# Designing a minibinder for a YopX family protein

The target is a YopX family protein from the Bacillus subtilis group.

Target sequence: MNTAYRVWDGENMHYGDDVNLTLFIRDKVWTLYKDSAGLCPDIVASSQDGKSVLMWGTGLKDKSLYDGDIVKYGTFNYQKGVICYDTHQATFKIVPVLFYLENAGNGGWTGNSIRKTVPLKVIGDVYQNSELLVGVK

Starting binder: SILEAIREIKKILRKRIRRYIKYLDKLEDEAEESGENGEEAIILKIILEILLTILEILEKLEKKLEKQQ

Backbone model:
Amino acid sequence: MNTAYRVWDGENMHYGDDVNLTLFIRDKVWTLYKDSAGLCPDIVASSQDGKSVLMWGTGLKDKSLYDGDIVKYGTFNYQKGVICYDTHQATFKIVPVLFYLENAGNGGWTGNSIRKTVPLKVIGDVYQNSELLVGVK
Amino acid sequence: SILEAIREIKKILRKRIRRYIKYLDKLEDEAEESGENGEEAIILKIILEILLTILEILEKLEKKLEKQQ
């Protein structure tokens, strides 16, 4: 089972493969700790701090994709899309950027299933590269 | 006005694109189930890429015209 994750803390992105990080989850509240030279680990992010976001990896074996990734996809005229988890269909989808901007926060996404045969390339994410959401390339 | 026409075309185009996105998933699911290559799905992918490109162009044009106000 792949439980890859990353956390945006409002300024920096933290990937869960960093051995100095511990993700603590209890009763739908999560806290990200980082080892320090002191007696106690530092808190770097939390579900309760009003700014941090936890993003899960899709678990697709041949693709390193996370919720919130901005991808380039298509065969003739490439398109920009956002990887989103659709809670209505319980699956990750590629959502065209113009539809992502229209429907953020609704849980149901207008997008296509991520298929093995679809070539795609990660070009950024919605937190570090928000400029990619405003314009067409 | 030109701006109003662009907004109406965008509305129609968005509605059509949403229908095609849903239909594409249906066609691809059916092709996987039957083991066929899904020629109809390939054609629909091409159509969607064109329609999304047109929508992007209309978004840019609308924003440009709004700034001239």

All structures, and every verdict on whether binding rises, falls or holds, are computed rather than measured.

## The target's R115 loop and L98

Problem. The first step changes the binder's L to V at position 24, D to E at 25 and E to F at 32, all in helix 1. L24 grazes target N112, D25 hydrogen-bonds to target N112, S113 and R115, and both acids form salt bridges with R115. Is this a stronger or weaker candidate?

Solution. Far weaker, the prediction says, so it is dropped. V24 and F32 make no lasting contact, and E25 reaches N112 and S113 but misses R115. The lost charge pairing probably contributes.

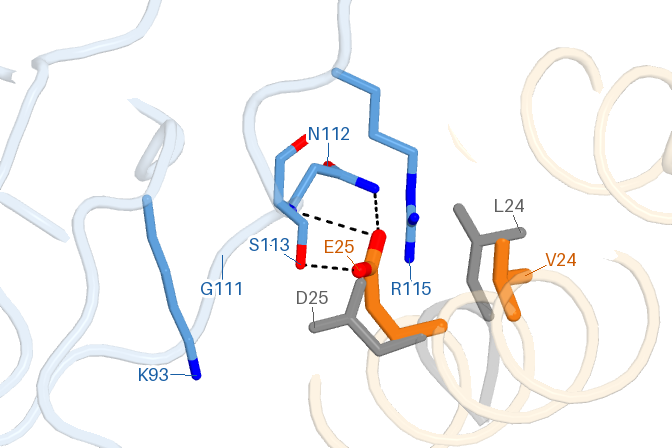
D to E at 25 and L to V at 24 near target N112, S113 and R115, with old side chains gray, new ones orange and target residues blue. Throughout, dashed lines are the polar contacts of just the one model drawn; the text counts only contacts that most of the models share.

Problem. In helix 2, change L to E at position 55 and E to Q at 56, which touch target L98 and V136 respectively. Tag the prediction: better, worse or tie.

Solution. Tie, so the starting design stays. Both contacts survive and Q56 hydrogen-bonds to target Q79, while binder E59 leaves L98. This patch seems tolerant of changes in charge.

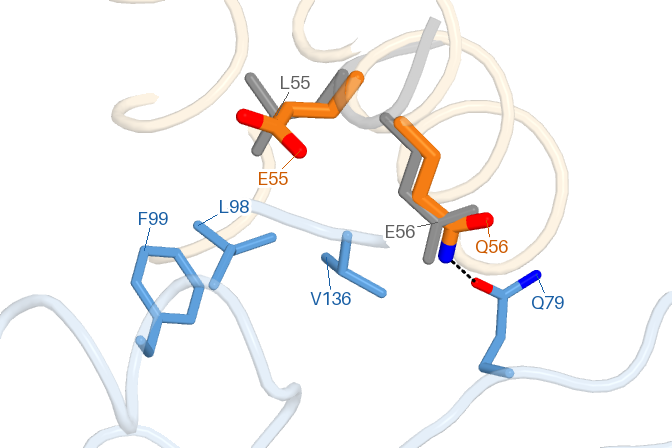
L to E at 55 and E to Q at 56 beside target Q79, L98 and V136.

Problem. Change L to Y at position 24, E to A at 28 and E to N at 56. L24 grazes target N112, E28 pairs with target R115, and E56 touches target V136. Is predicted binding diminished?

Solution. No, it is enhanced, and all three mutations carry forward. Y24 skims target N112 and R115, A28 touches R115 without a salt bridge, and N56 brushes target Q79 and L98. These contacts do not explain the gain.

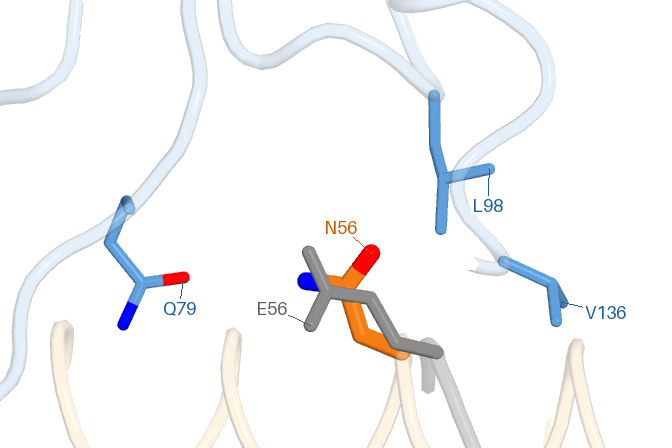
E to N at 56 among target Q79, L98 and V136.

## The target's T75 and N112 loops and their surroundings

Problem. Change E to D at positions 32 and 49. E32 pairs with target R115, while E49 hydrogen-bonds to the backbone of target T75, F76 and N77. Is the variant expected to bind less well than the best design so far?

Solution. Yes, less well, and it is dropped. D32 keeps its salt bridge, but D49 retains only a backbone hydrogen bond with target Q79. Aspartate, one carbon shorter, probably cannot reach the loop.

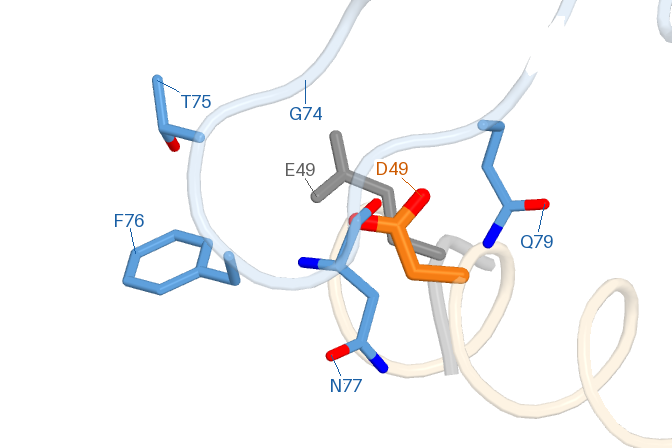
E to D at 49 beside target T75, F76, N77 and Q79.

Problem. Change E to R at position 49, L to F at 52 and E to M at 59. E49 holds the target's T75 loop, L52 rests against target Q79 and P96, and E59 meets target L98. Is the modelled binder stronger or weaker?

Solution. Much weaker, and it is discarded. It cannot be placed reliably, so its contacts are unknown. Arginine should suit backbone NH groups poorly, though the other mutations may share the blame.

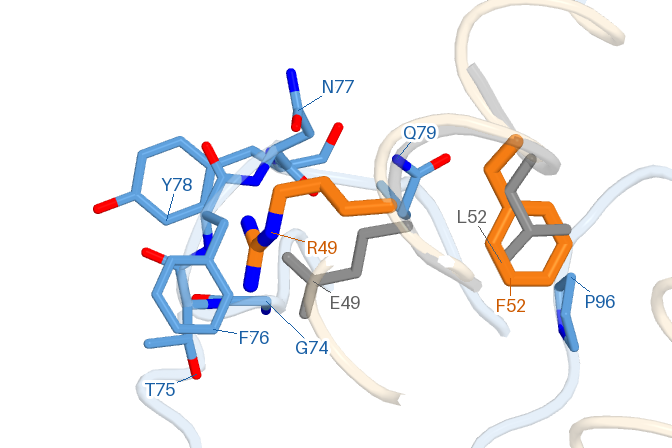
E to R at 49 and L to F at 52, overlaid on the earlier pose, near target T75, Q79 and P96.

Problem. Change L to M at position 48 and L to N at 55. L48 brushes target N112, and L55 lies against target L98. Would this be a stronger or weaker candidate?

Solution. Neither; it is predicted to be equivalent and is not adopted. M48 settles against N112, while N55 scarcely reaches L98. Small gains and losses may cancel.

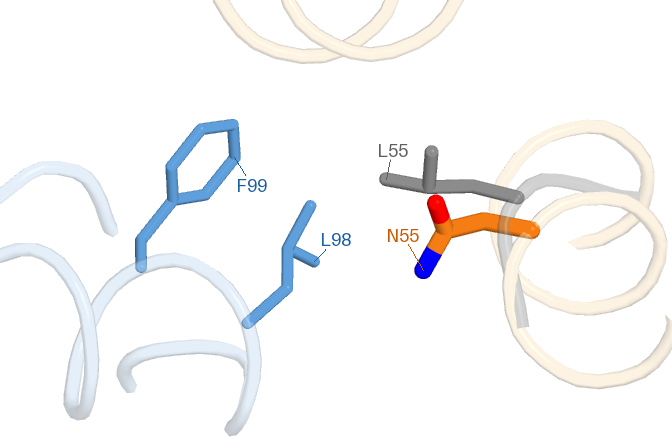
L to N at 55 beside target L98 and F99.

Problem. Change D to E at position 25 and E to I at 49. D25 bonds with target K93, N112, S113 and R115, and E49 with the target's T75 loop. Is the predicted tag better, worse or tie?

Solution. Worse by far, with no dependable placement, so neither mutation stays. Isoleucine's side chain cannot accept hydrogen bonds, and a longer acid at 25 may fit poorly, so both loops could be released at once.

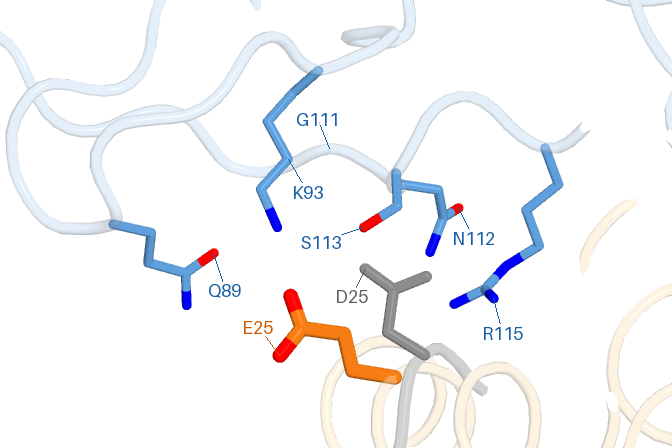
D to E at 25, overlaid on the earlier pose, near target K93, N112, S113 and R115.

Problem. Change R to K at position 18 and T to N at 53. R18 touches target F99 and T110 and pairs with E102, while T53 hydrogen-bonds to target Q79. Is computed binding diminished?

Solution. No, it is about the same, and the best design so far stands. K18 and N53 reproduce those contacts, probably because one keeps the positive charge and the other remains small and polar.

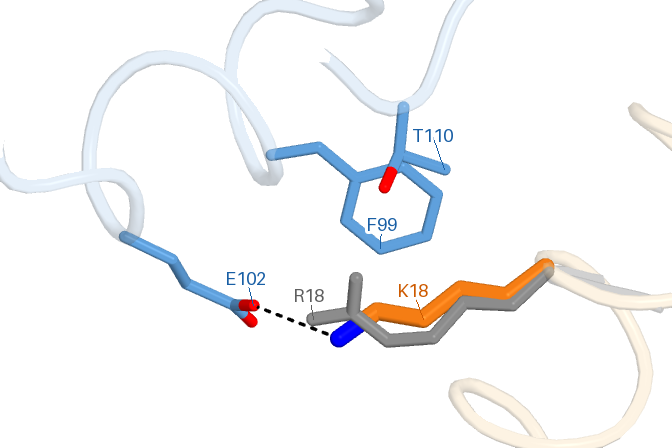
R to K at 18 beside target F99, E102 and T110.

Problem. Change R to S at position 14 and L to N at 52. R14 touches target F99 and pairs with E102, while L52 covers target Q79 and P96. Does the variant bind less well in the prediction?

Solution. Yes, less well, so it is set aside. S14 only grazes F99, N52 loses P96, and binder I21 and D25 let go of target N112. Lost nonpolar contact or lost charge pairing could be responsible.

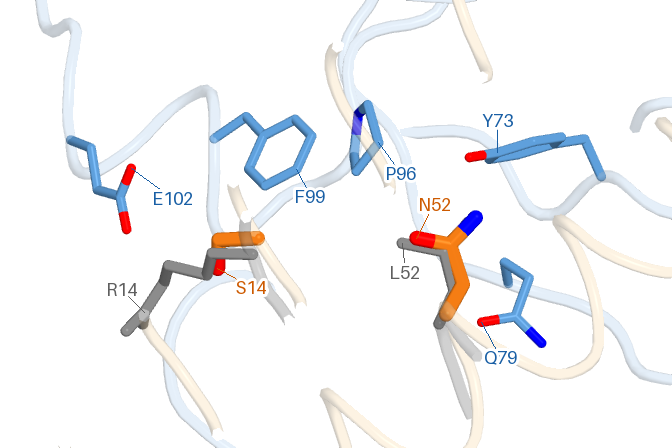
R to S at 14 and L to N at 52 with target Q79, P96, F99 and E102.

Problem. Change D to Y at position 25, E to D at 32 and L to R at 48. D25 bonds with target K93, N112, S113 and R115, E32 pairs with R115, and L48 skims N112. Is a stronger or weaker binder expected?

Solution. A far weaker one is expected, and it is rejected. No trustworthy arrangement emerges. A bulky, neutral ring at 25 plausibly disrupts the aspartate's network, but this step does not isolate it.

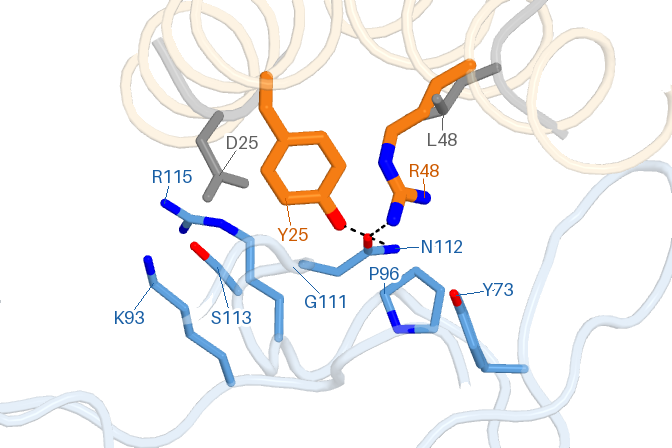
D to Y at 25 and L to R at 48 near target K93, N112 and R115.

Problem. Change K to E at position 45 and I to T at 50. K45 lightly touches target N112 and V118, and I50 grazes target N77. Would the candidate be stronger or weaker?

Solution. Stronger, by prediction, and both mutations carry forward. E45 hydrogen-bonds to target T75 and leans on F76, which binder I42 now also meets. T50 still only grazes N77. A fuller grip on this loop may explain the pair's gain.

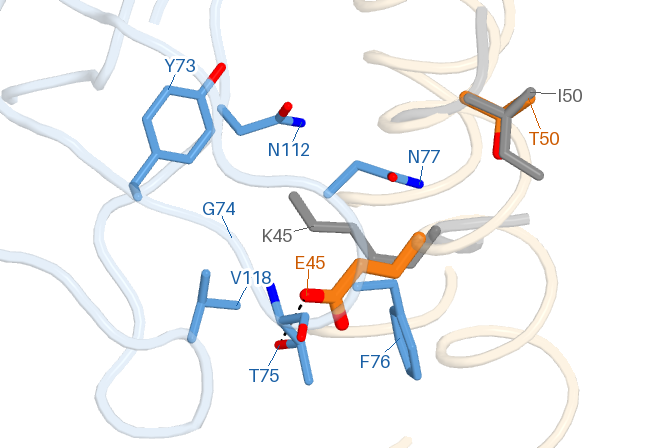
K to E at 45 and I to T at 50 beside target T75, F76 and N77.

Problem. Change E to Q at position 45, T to N at 53 and E to Y at 59. On the target, E45 contacts T75 and F76, T53 bonds to Q79, and E59 touches L98. Tag the computed result: better, worse or tie.

Solution. Tie, so nothing is adopted. Q45 keeps both contacts, suggesting that they need no charge. N53 bonds to target K137 instead, and Y59 spans target L98 and V136.

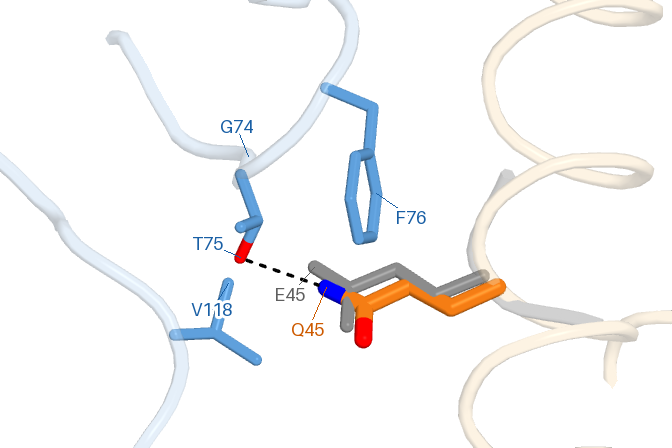
E to Q at 45 beside target T75 and F76.

Problem. Change I to L at position 21, E to P at 49 and N to M at 56. I21 nestles among target F99 and T110 through N112, E49 holds the target's T75 loop, and N56 now rests on target L98. Is modelled binding diminished?

Solution. Yes, diminished, and the variant is dropped. The binder shifts: L21 keeps only G111 and N112, P49 trades the loop for target K137, and M56 stays on L98. Proline cannot replace glutamate's hydrogen bonds and may also distort the helix.

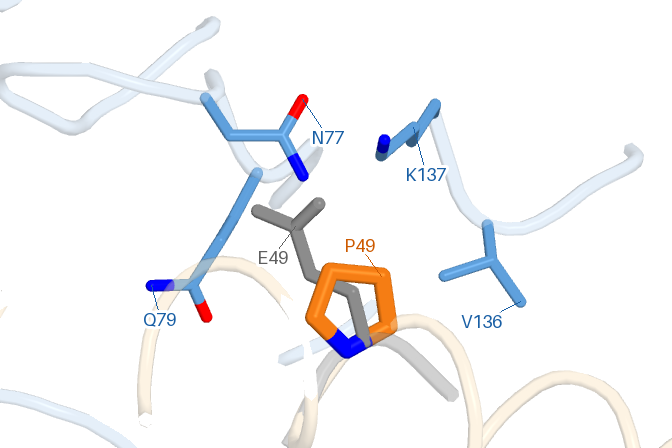
E to P at 49, with the old binder overlaid on the new pose, near target N77, Q79 and K137.

Problem. Change E to L at position 49 and L to M at 55. E49 bonds to the target's T75 loop, and L55 touches target L98. Is the variant predicted to bind less well than the best design so far?

Solution. Yes, much less well, so it is discarded. M55 keeps L98, but L49 merely rests against target N77 and K137. Similar bulk apparently cannot substitute for hydrogen bonding.

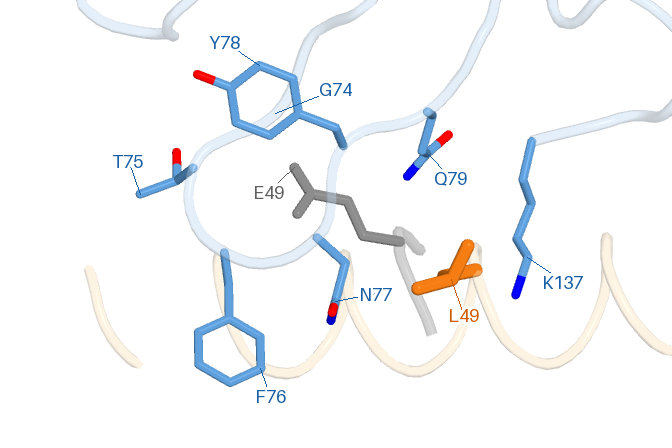
E to L at 49 among target T75, F76, N77 and K137.

Problem. Change A to Y at position 28 and E to W at 49. A28 touches target R115, and E49 grips the target's T75 loop. Is the computed binder stronger or weaker?

Solution. Far weaker, and it is not kept. Y28 reaches target R115 and V118, while W49 lies against target Y78 and Q79. The new aromatic contacts seem unable to repay the lost loop bonds.

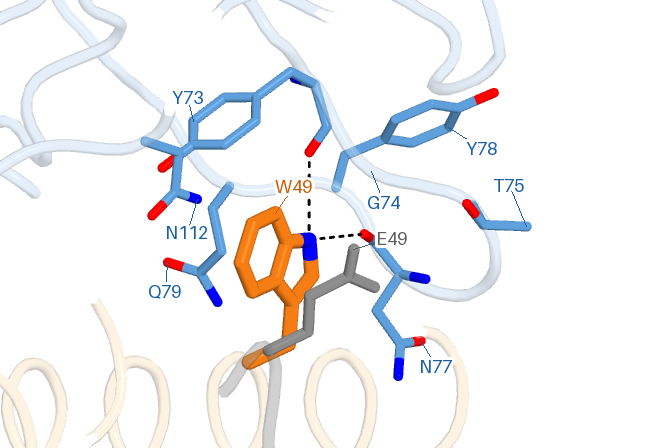
E to W at 49 near target T75, Y78 and Q79.

## Around target R115, F99 and V136

Problem. Change Y to H at position 24 and T to V at 50. Y24 now lies against target R115, and T50 grazes target N77. Would this candidate be stronger or weaker?

Solution. Weaker, the model suggests, so it is dropped. H24 exchanges R115 for a hydrogen bond to target N112, V50 still grazes N77, and binder E45 loses target F76. Either lost contact may matter.

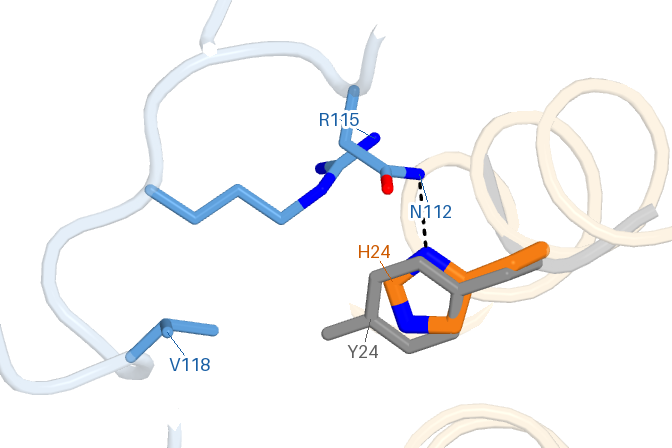
Y to H at 24 beside target N112, R115 and V118.

Problem. Change I to N at position 17, Y to R at 24 and E to R at 59. These touch target F99, R115 and L98 respectively. Which tag does the prediction earn: better, worse or tie?

Solution. Far worse, and it is rejected. The binder's placement is uncertain, so contacts give no explanation. R24 might repel R115, and polar N17 may suit the F99 ring poorly.

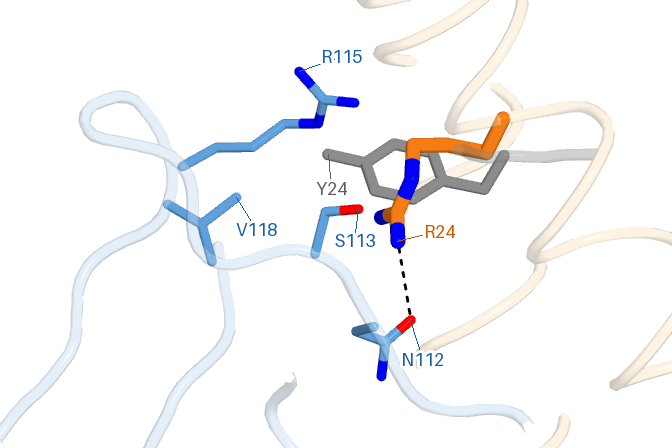
Y to R at 24 near target N112 and R115.

Problem. Change R to S at position 14, I to Y at 46 and K to E at 60. R14 contacts target F99 and E102, I46 touches target F76, and K60 meets target V136. Is expected binding diminished?

Solution. No, it is about equal, and the best design so far stands. Y46 keeps F76, S14 skims F99, and E60 brushes target V134 and V136. Tolerance of S14 here suggests, without proving it, that N52 was the costlier mutation in their earlier pairing.

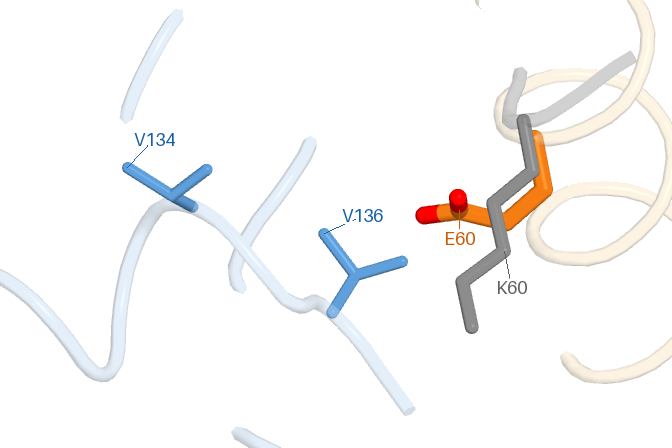
K to E at 60 beside target V134 and V136.

## The whole interface

The best design overall is: SILEAIREIKKILRKRIRRYIKYYDKLADEAEESGENGEEAIILEIILETLLTILNILEKLEKKLEKQQ

It carries L to Y at position 24, E to A at 28, K to E at 45, I to T at 50 and E to N at 56, and is predicted to bind better than the start.

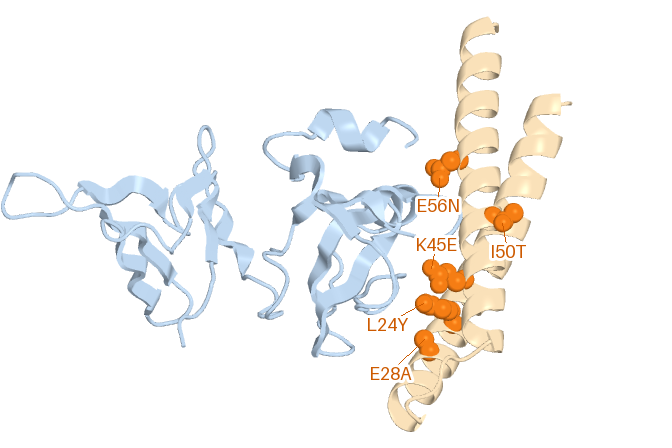
The final complex, with the target pale blue, the binder pale orange and side chains that differ from the start as orange spheres.

The predictions favor two acidic anchors on the binder: D25 for the target's N112, S113 and R115, and E49 for the backbone of target T75 through N77. Every variant replacing either fares worse, even with the other acid, although each carries additional mutations. Binder D29 and E32 supply further negative charge around R115, with Y24 and a small A28 alongside. Near target T75 and F76, the predictions favor glutamate or glutamine at binder position 45, together with T50.

Between the anchors, they favor nonpolar binder residues: I17 and I21 against target F99, and L52 against target P96. Binder positions 14, 18, 46, 48, 53, 55, 56, 59 and 60 each tolerate at least one substitution. The changes to avoid are resizing or neutralizing an anchor and, less certainly, making 17 or 52 polar or placing a positive charge beside target R115.